The chemical problem at this site is that its greasy and charged groups sit side by side. The target, the ECF RNA polymerase sigma factor SigE from Rubripirellula amarantea, presents a largely helical surface on which leucines and aromatic rings are interspersed with arginines, glutamines and acidic residues. A binder has to cover the nonpolar parts while accommodating the polar groups it traps beside them.

The target sequence is: MPMNTIASLNADQFAALGNRGYSLAFQILKHRDDAADAVQDALRQFIEHQNQFQSANGSMQAYFLKIVRNRCLDLKRKRRPSCVGDHFDPGGSMGDDPSFQAAENEQQRLVRDCLDSLADDSREIIYLRDFHGLSYDEISEVLGIAKGTVMSRLHRARLQLRERFLSPLTKSESC

The starting design, a 64-residue minibinder, is: MSYDELEEEFREVRLVINFLKFLASDKDELSKKEYKKIKKELKEAEKRKKRVEKKMIKVILKEQ

Folding the sequences together gives this model.
Amino acid sequence: MPMNTIASLNADQFAALGNRGYSLAFQILKHRDDAADAVQDALRQFIEHQNQFQSANGSMQAYFLKIVRNRCLDLKRKRRPSCVGDHFDPGGSMGDDPSFQAAENEQQRLVRDCLDSLADDSREIIYLRDFHGLSYDEISEVLGIAKGTVMSRLHRARLQLRERFLSPLTKSESC
Amino acid sequence: MSYDELEEEFREVRLVINFLKFLASDKDELSKKEYKKIKKELKEAEKRKKRVEKKMIKVILKEQ
Repeated sequence: MPMNTIASLNADQFAALGNRGYSLAFQILKHRDDAADAVQDALRQFIEHQNQFQSANGSMQAYFLKIVRNRCLDLKRKRRPSCVGDHFDPGGSMGDDPSFQAAENEQQRLVRDCLDSLADDSREIIYLRDFHGLSYDEISEVLGIAKGTVMSRLHRARLQLRERFLSPLTKSESC
Repeated sequence: MSYDELEEEFREVRLVINFLKFLASDKDELSKKEYKKIKKELKEAEKRKKRVEKKMIKVILKEQ
């Protein structure tokens, strides 16, 4: 039953995989519709190739997130930044409703603001490790880099995040 | 509140906890005041994690 290999996953397991993929896609793309599209495409590809699934570390999650990430990167290349940019859209931020996120913990918001100030690769590796809970071997698979490189990049990224987080505590505004 | 939303909340709390633990692990870079603040914030994040876990269990039990 080749098409029914996916059917061995129960609905909760399948939904959890999709939700994890959406979280990663949104962290990369920062656009809800694009993230949903990337996950839908990744799920389609995952289903088509699950019978031949082989991960270097045997992690279905790492395999799926690698597909999601690749779809996201393809979307970023295909979507050229507009010349005048929607890099800041004050009127179109339906996904950024501040009142809906007012129940969000202040700690969480501060950490995310600091993360948003980091370079993309630094932010990504922190999310993979500390948000998604991936092992170093799983991150190596998702990013396609050596485990030693994962370890050094993660350490540097955490130091950068620490600097951004502590800077307001030790800074003095020159006024 | 859906279980999927609670799982996302749990992962966001995990990110905060992991980062605060990283900050606390390097005491030499922190003043005593900063260290105490970070430990207090970590304790609050751990409480939030427990609240989210209880909500997740409640949703699971309600579906039975």

Every structure and every change in binding described here is computed, and none has been measured.

The binder makes most of its contacts through its first helix. Its L15 sits among the target's V111, L115, Y127, D130 and F131, while its F19, F22 and L23 lie along the target stretch from R158 to F165. Binder E12 pairs with target R112, and the second helix reaches target Q107 and Q108. Each candidate is made from the current lead and compared with it, beginning with this starting design.

Assuming the binder acquires L15G, the complex is predicted to be less stable. The leucine fills the space between the target's V111, L115, Y127 and F131, and its backbone hydrogen-bonds to D130. Glycine only grazes D130 and F131, and the neighbouring binder V16 loses target Q107. The likely cost is the missing nonpolar surface, together with glycine's reluctance to stay helical.

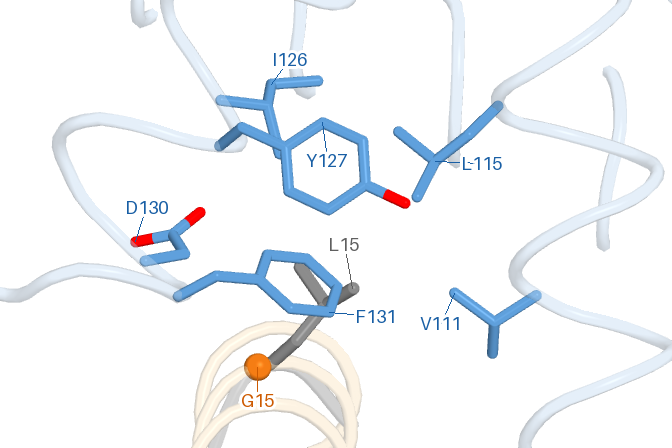
L15G near target V111, L115, Y127, D130 and F131, with the old side chain in gray, the new one in orange and the target's residues in blue. Throughout, dashed lines are the polar contacts of just the one model drawn; a bond that most other predictions lack is treated as absent in the text.

The F19Y variant is predicted to be far less able to bind the target. Binder F19 rests against the target's L161, R162 and F165. Tyrosine keeps these partners and adds hydrogen bonds to the backbone of L161 and R162, although binder F22 loses R162. Those bonds look attractive, but I suspect they do not repay the cost of stripping water from a hydroxyl and pressing it against a helix.

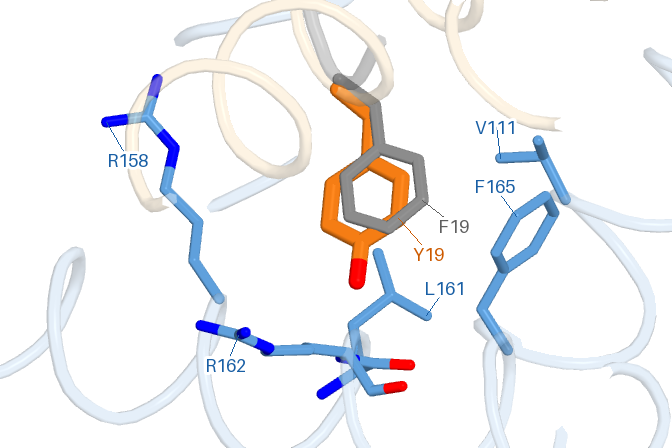
F19Y beside target L161, R162 and F165.

Carrying E12K, the binder is expected to bind far worse than the current lead. The glutamate forms a salt bridge with target R112, hydrogen-bonds to Q108 and lies against F131. The lysine variant cannot be placed reliably, so there are no new contacts to read. A positive charge facing R112 is the plausible culprit.

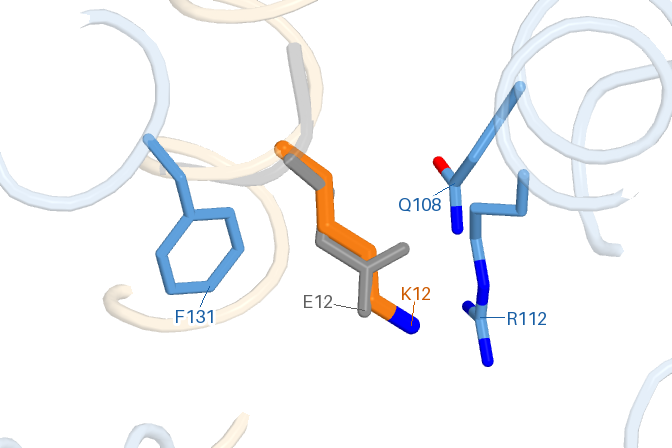
E12K laid onto the earlier design's pose, with target Q108, R112 and F131.

With N18H, the modelled complex is less stable. Binder N18 lies against target D130 and hydrogen-bonds to its backbone. Histidine also touches D130 and hydrogen-bonds to it, and binder R14 even moves away from the like charge of target R20. These contacts do not explain the decline.

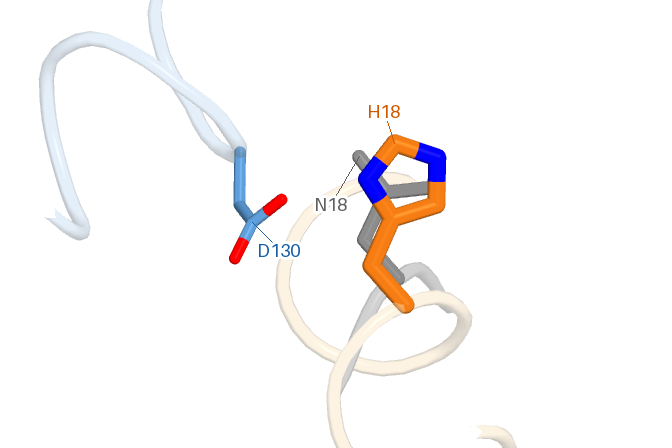
N18H next to target D130.

The F19A edit is thought to leave the binder far less able to bind. The ring that meets target L161, R162 and F165 shrinks to a methyl group, and the prediction no longer settles on a dependable arrangement. I take this to mean that the ring helps anchor this end of the helix.

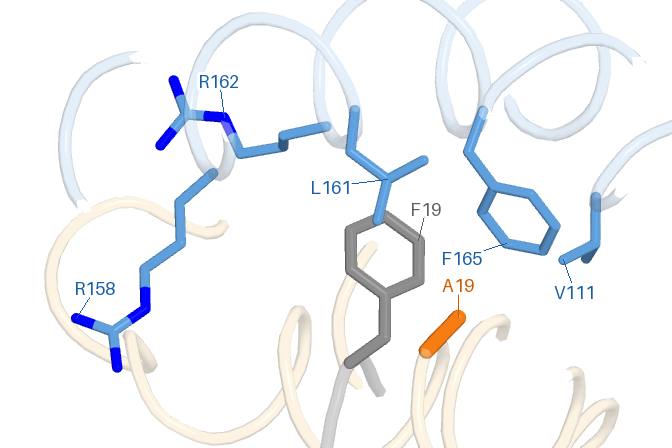
F19A with target L161, R162 and F165.

Carrying D4A, the binder is predicted to bind much like the current lead. The aspartate, near the start of the first helix, touches and hydrogen-bonds to target N19, whereas alanine has no consistent partner. A hydrogen bond at the rim may be worth little because water can replace it. The lead keeps D4.

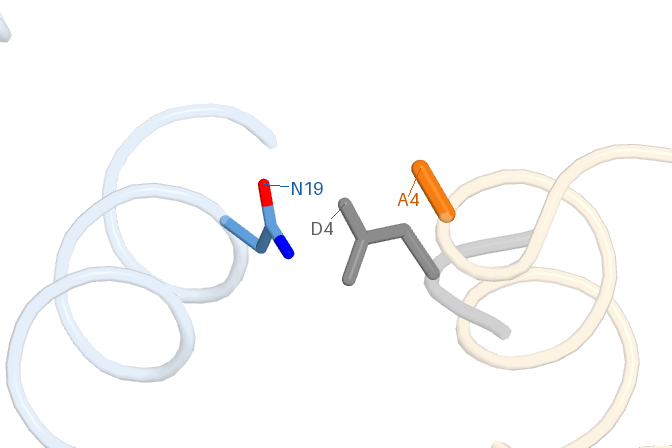
D4A near target N19.

Assuming the binder acquires F19W, the complex should be about as stable as before, by prediction. Tryptophan keeps the phenylalanine's contacts with target L161, R162 and F165 and extends to V111. Elsewhere, binder R14 leaves the vicinity of target R20 for D130 and G133, and binder E29 loses R162. There appears to be room for a larger ring, which points to tyrosine's hydroxyl, more than bulk alone, as its problem. With no clear gain, F19 stays.

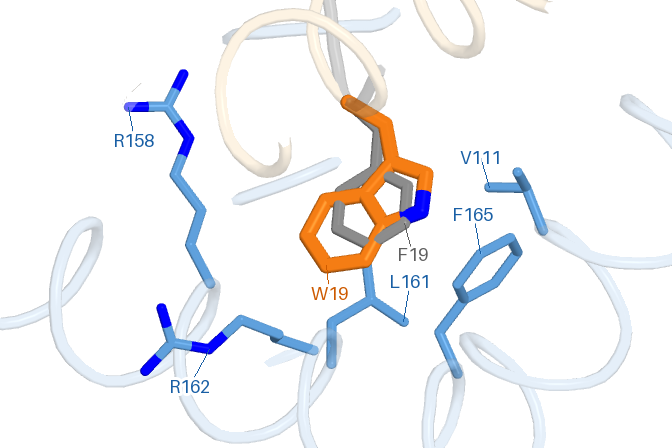
F19W among target V111, L161, R162 and F165.

The F22Y variant is computed to be far less able to bind the target. Binder F22, further along the first helix, lies across target R158, L159 and R162, and tyrosine retains only R158. The ring probably uses the leucine and the hydrocarbon stems of the arginines as a nonpolar bed, and the added hydroxyl seems to unsettle that fit.

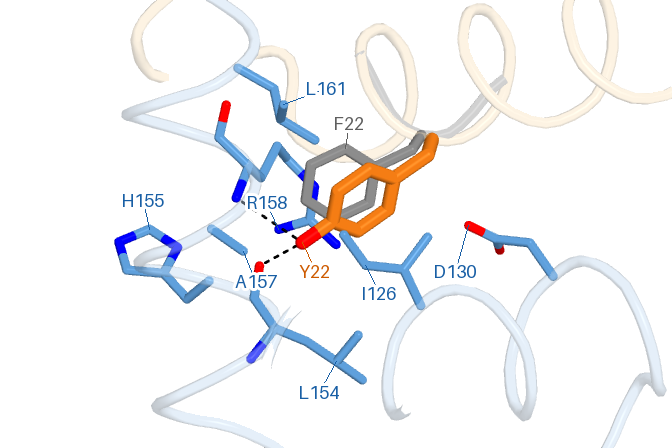
F22Y with the old binder laid onto the new pose, near target D130, H155, R158 and L161.

Carrying L15I, the binder is predicted to bind far worse than the current lead. In place of leucine's seat among target V111, L115, Y127 and F131, there is no trustworthy docking at all. Isoleucine has the same atoms but branches next to the backbone, where it may crowd the target. Taken with glycine, this suggests that the position needs leucine's shape as well as its greasiness.

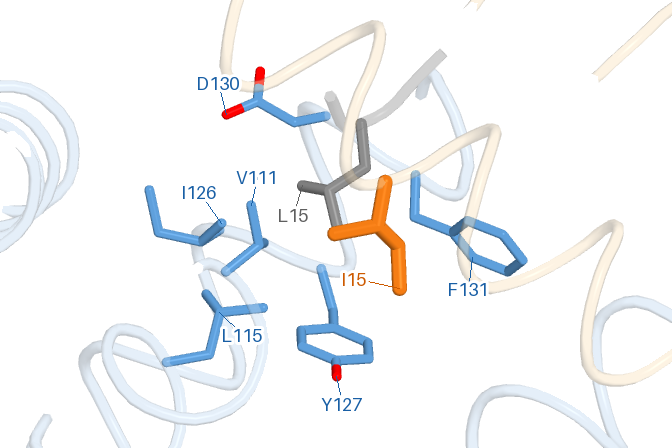
L15I with target V111, L115, Y127, D130 and F131.

Assuming the binder acquires E12F, the complex is expected to be more stable. The salt bridge to target R112 and the hydrogen bond to Q108 disappear, but the ring lies against both residues, keeps F131 and reaches L115. Binder L15 trades target V111 for I126, V16 loses Q108, and R14 moves away from R20. My reading is that this is a largely nonpolar hollow edged by an arginine, where glutamate is tolerated, lysine is repelled and a ring gains more by filling the space. E12F is carried forward in the new lead.

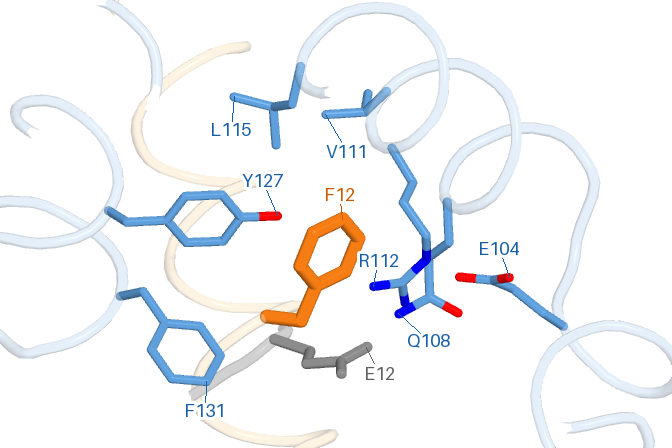
E12F among target Q108, R112, L115 and F131.

The E9L variant is predicted to be better able to bind the target than that lead. One helical turn before position 12, the glutamate only brushes target Q108, whereas leucine settles against target F100. An underused charge gives way to a nonpolar contact, which probably extends the buried surface along the helix. The current lead now carries E9L+E12F.

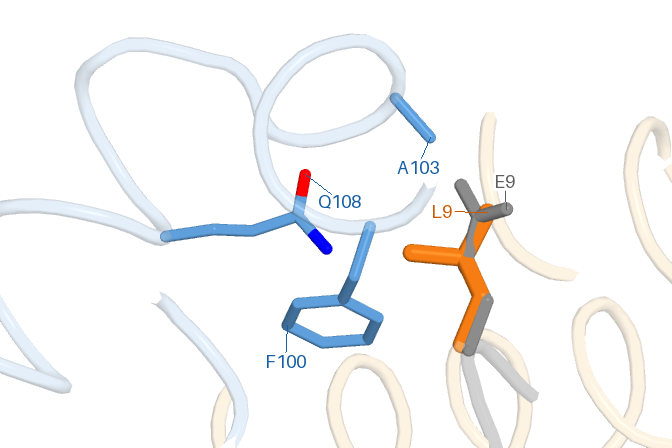
E9L near target F100, A103 and Q108.

Carrying F22Y on this background, the binder is expected to bind worse than the current lead. Here binder F22 contacts target H155, R158 and L159, while tyrosine touches R158 and R162. The setback is smaller than before, but in both settings the tyrosine gives up L159, so that nonpolar contact may be what matters.

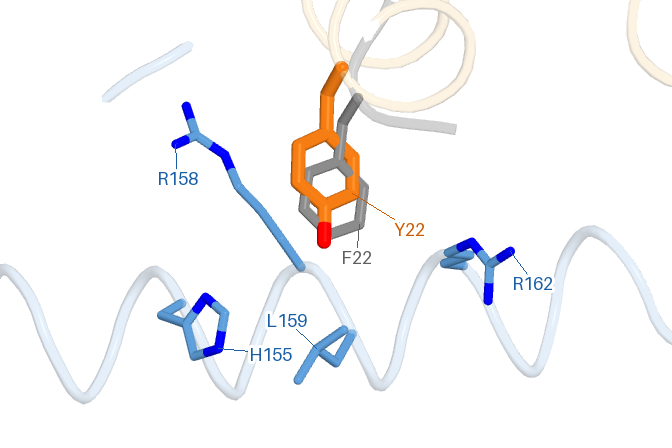
F22Y beside target H155, R158, L159 and R162.

With K33R, the computed complex is about as stable as before. The position is on the binder's second helix, and neither lysine nor arginine makes a lasting contact with the target. The charge is conserved and there is little for the edit to act on, so K33 remains.

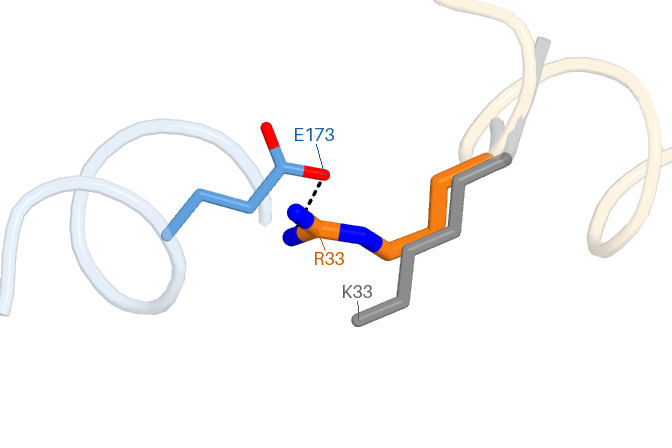
K33R with target E173.

The D4A edit, made in the current lead, is thought to leave the binder just as able to bind. Aspartate now only skims target N19, and alanine does the same. This agrees with the earlier indifference at this position, and the edit is not kept.

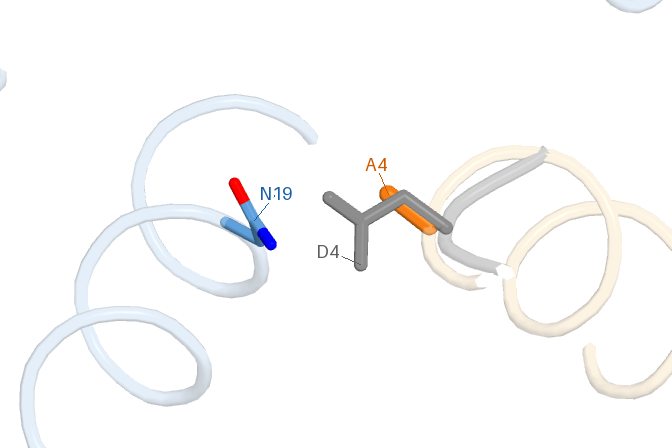
D4A with target N19.

Carrying R11F, the binder is predicted to bind worse than the current lead. Binder R11 lies against target R20 and F131, despite sharing a charge with R20. Phenylalanine removes that repulsion and keeps F131, but loses the contact with R20. Arginines can stack against one another, and a long side chain with a water-friendly tip may suit this spot better than a rigid ring.

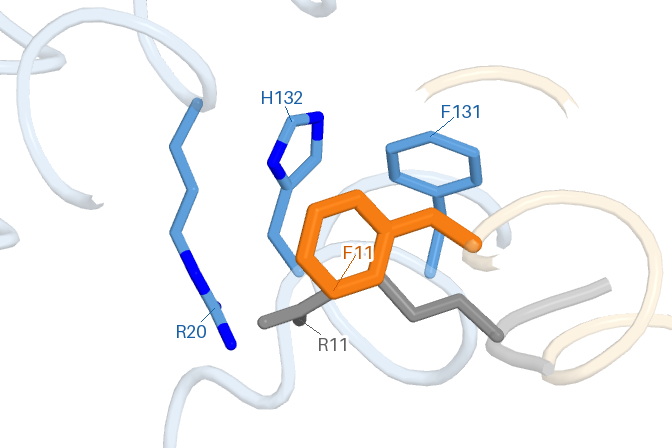
R11F near target R20, F131 and H132.

Assuming the binder acquires F12D, the modelled complex is far less stable. In the current lead, the ring is surrounded by target Q108, R112, L115, Y127 and F131. Aspartate makes only glancing contact with Q108, and the binder shifts on the target. Binder L15 loses I126 and N18 loses its hydrogen bond to D130, while new contacts of L15 with F131, V16 with Q108 and F19 with V111 do not make up the difference. Aspartate seems too short either to fill the hollow or to reach R112 as the original glutamate does.

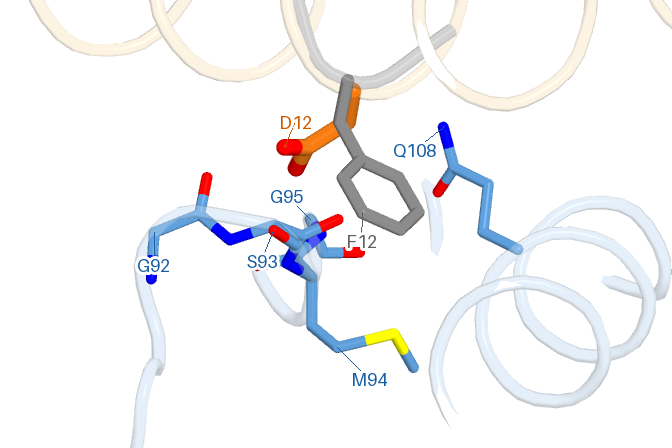
F12D with the old binder laid onto the new pose, near target M94, G95 and Q108.

The best design overall is E9L+E12F, which has a confidently modelled interface and is predicted to bind far better than the starting design.

Its sequence is: MSYDELEELFRFVRLVINFLKFLASDKDELSKKEYKKIKKELKEAEKRKKRVEKKMIKVILKEQ

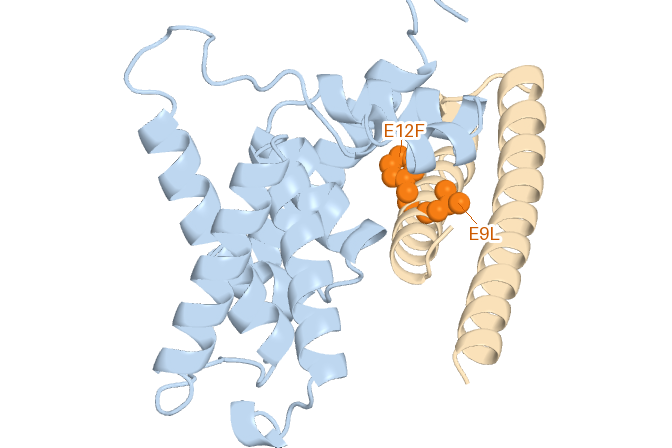
The whole final complex, with the target in pale blue, the binder in pale orange and the side chains that differ from the start as orange spheres.

For this target, the predictions favor a helix with a well-fitted nonpolar face, carried by binder positions 9, 12, 15, 19 and 22. They favor leucine at 9 against target F100, phenylalanine at 12 between R112, L115, Y127 and F131, and leucine at 15 against L115, I126 and Y127. Position 19 needs a large ring against L161, R162 and F165, with phenylalanine and tryptophan about equal, and position 22 prefers phenylalanine against R158 and L159. Alongside this face, asparagine is favored over histidine at 18 and arginine over phenylalanine at 11, while the edits tried at 4 and 33 make little difference.

The predictions argue against lysine or aspartate at 12, glycine or isoleucine at 15, alanine at 19, and tyrosine at either 19 or 22. Where fit and polar bonding compete here, they favor fit: a ring that fills its hollow can outdo a salt bridge, and extra hydrogen bonds need not compensate for a poorly placed hydroxyl.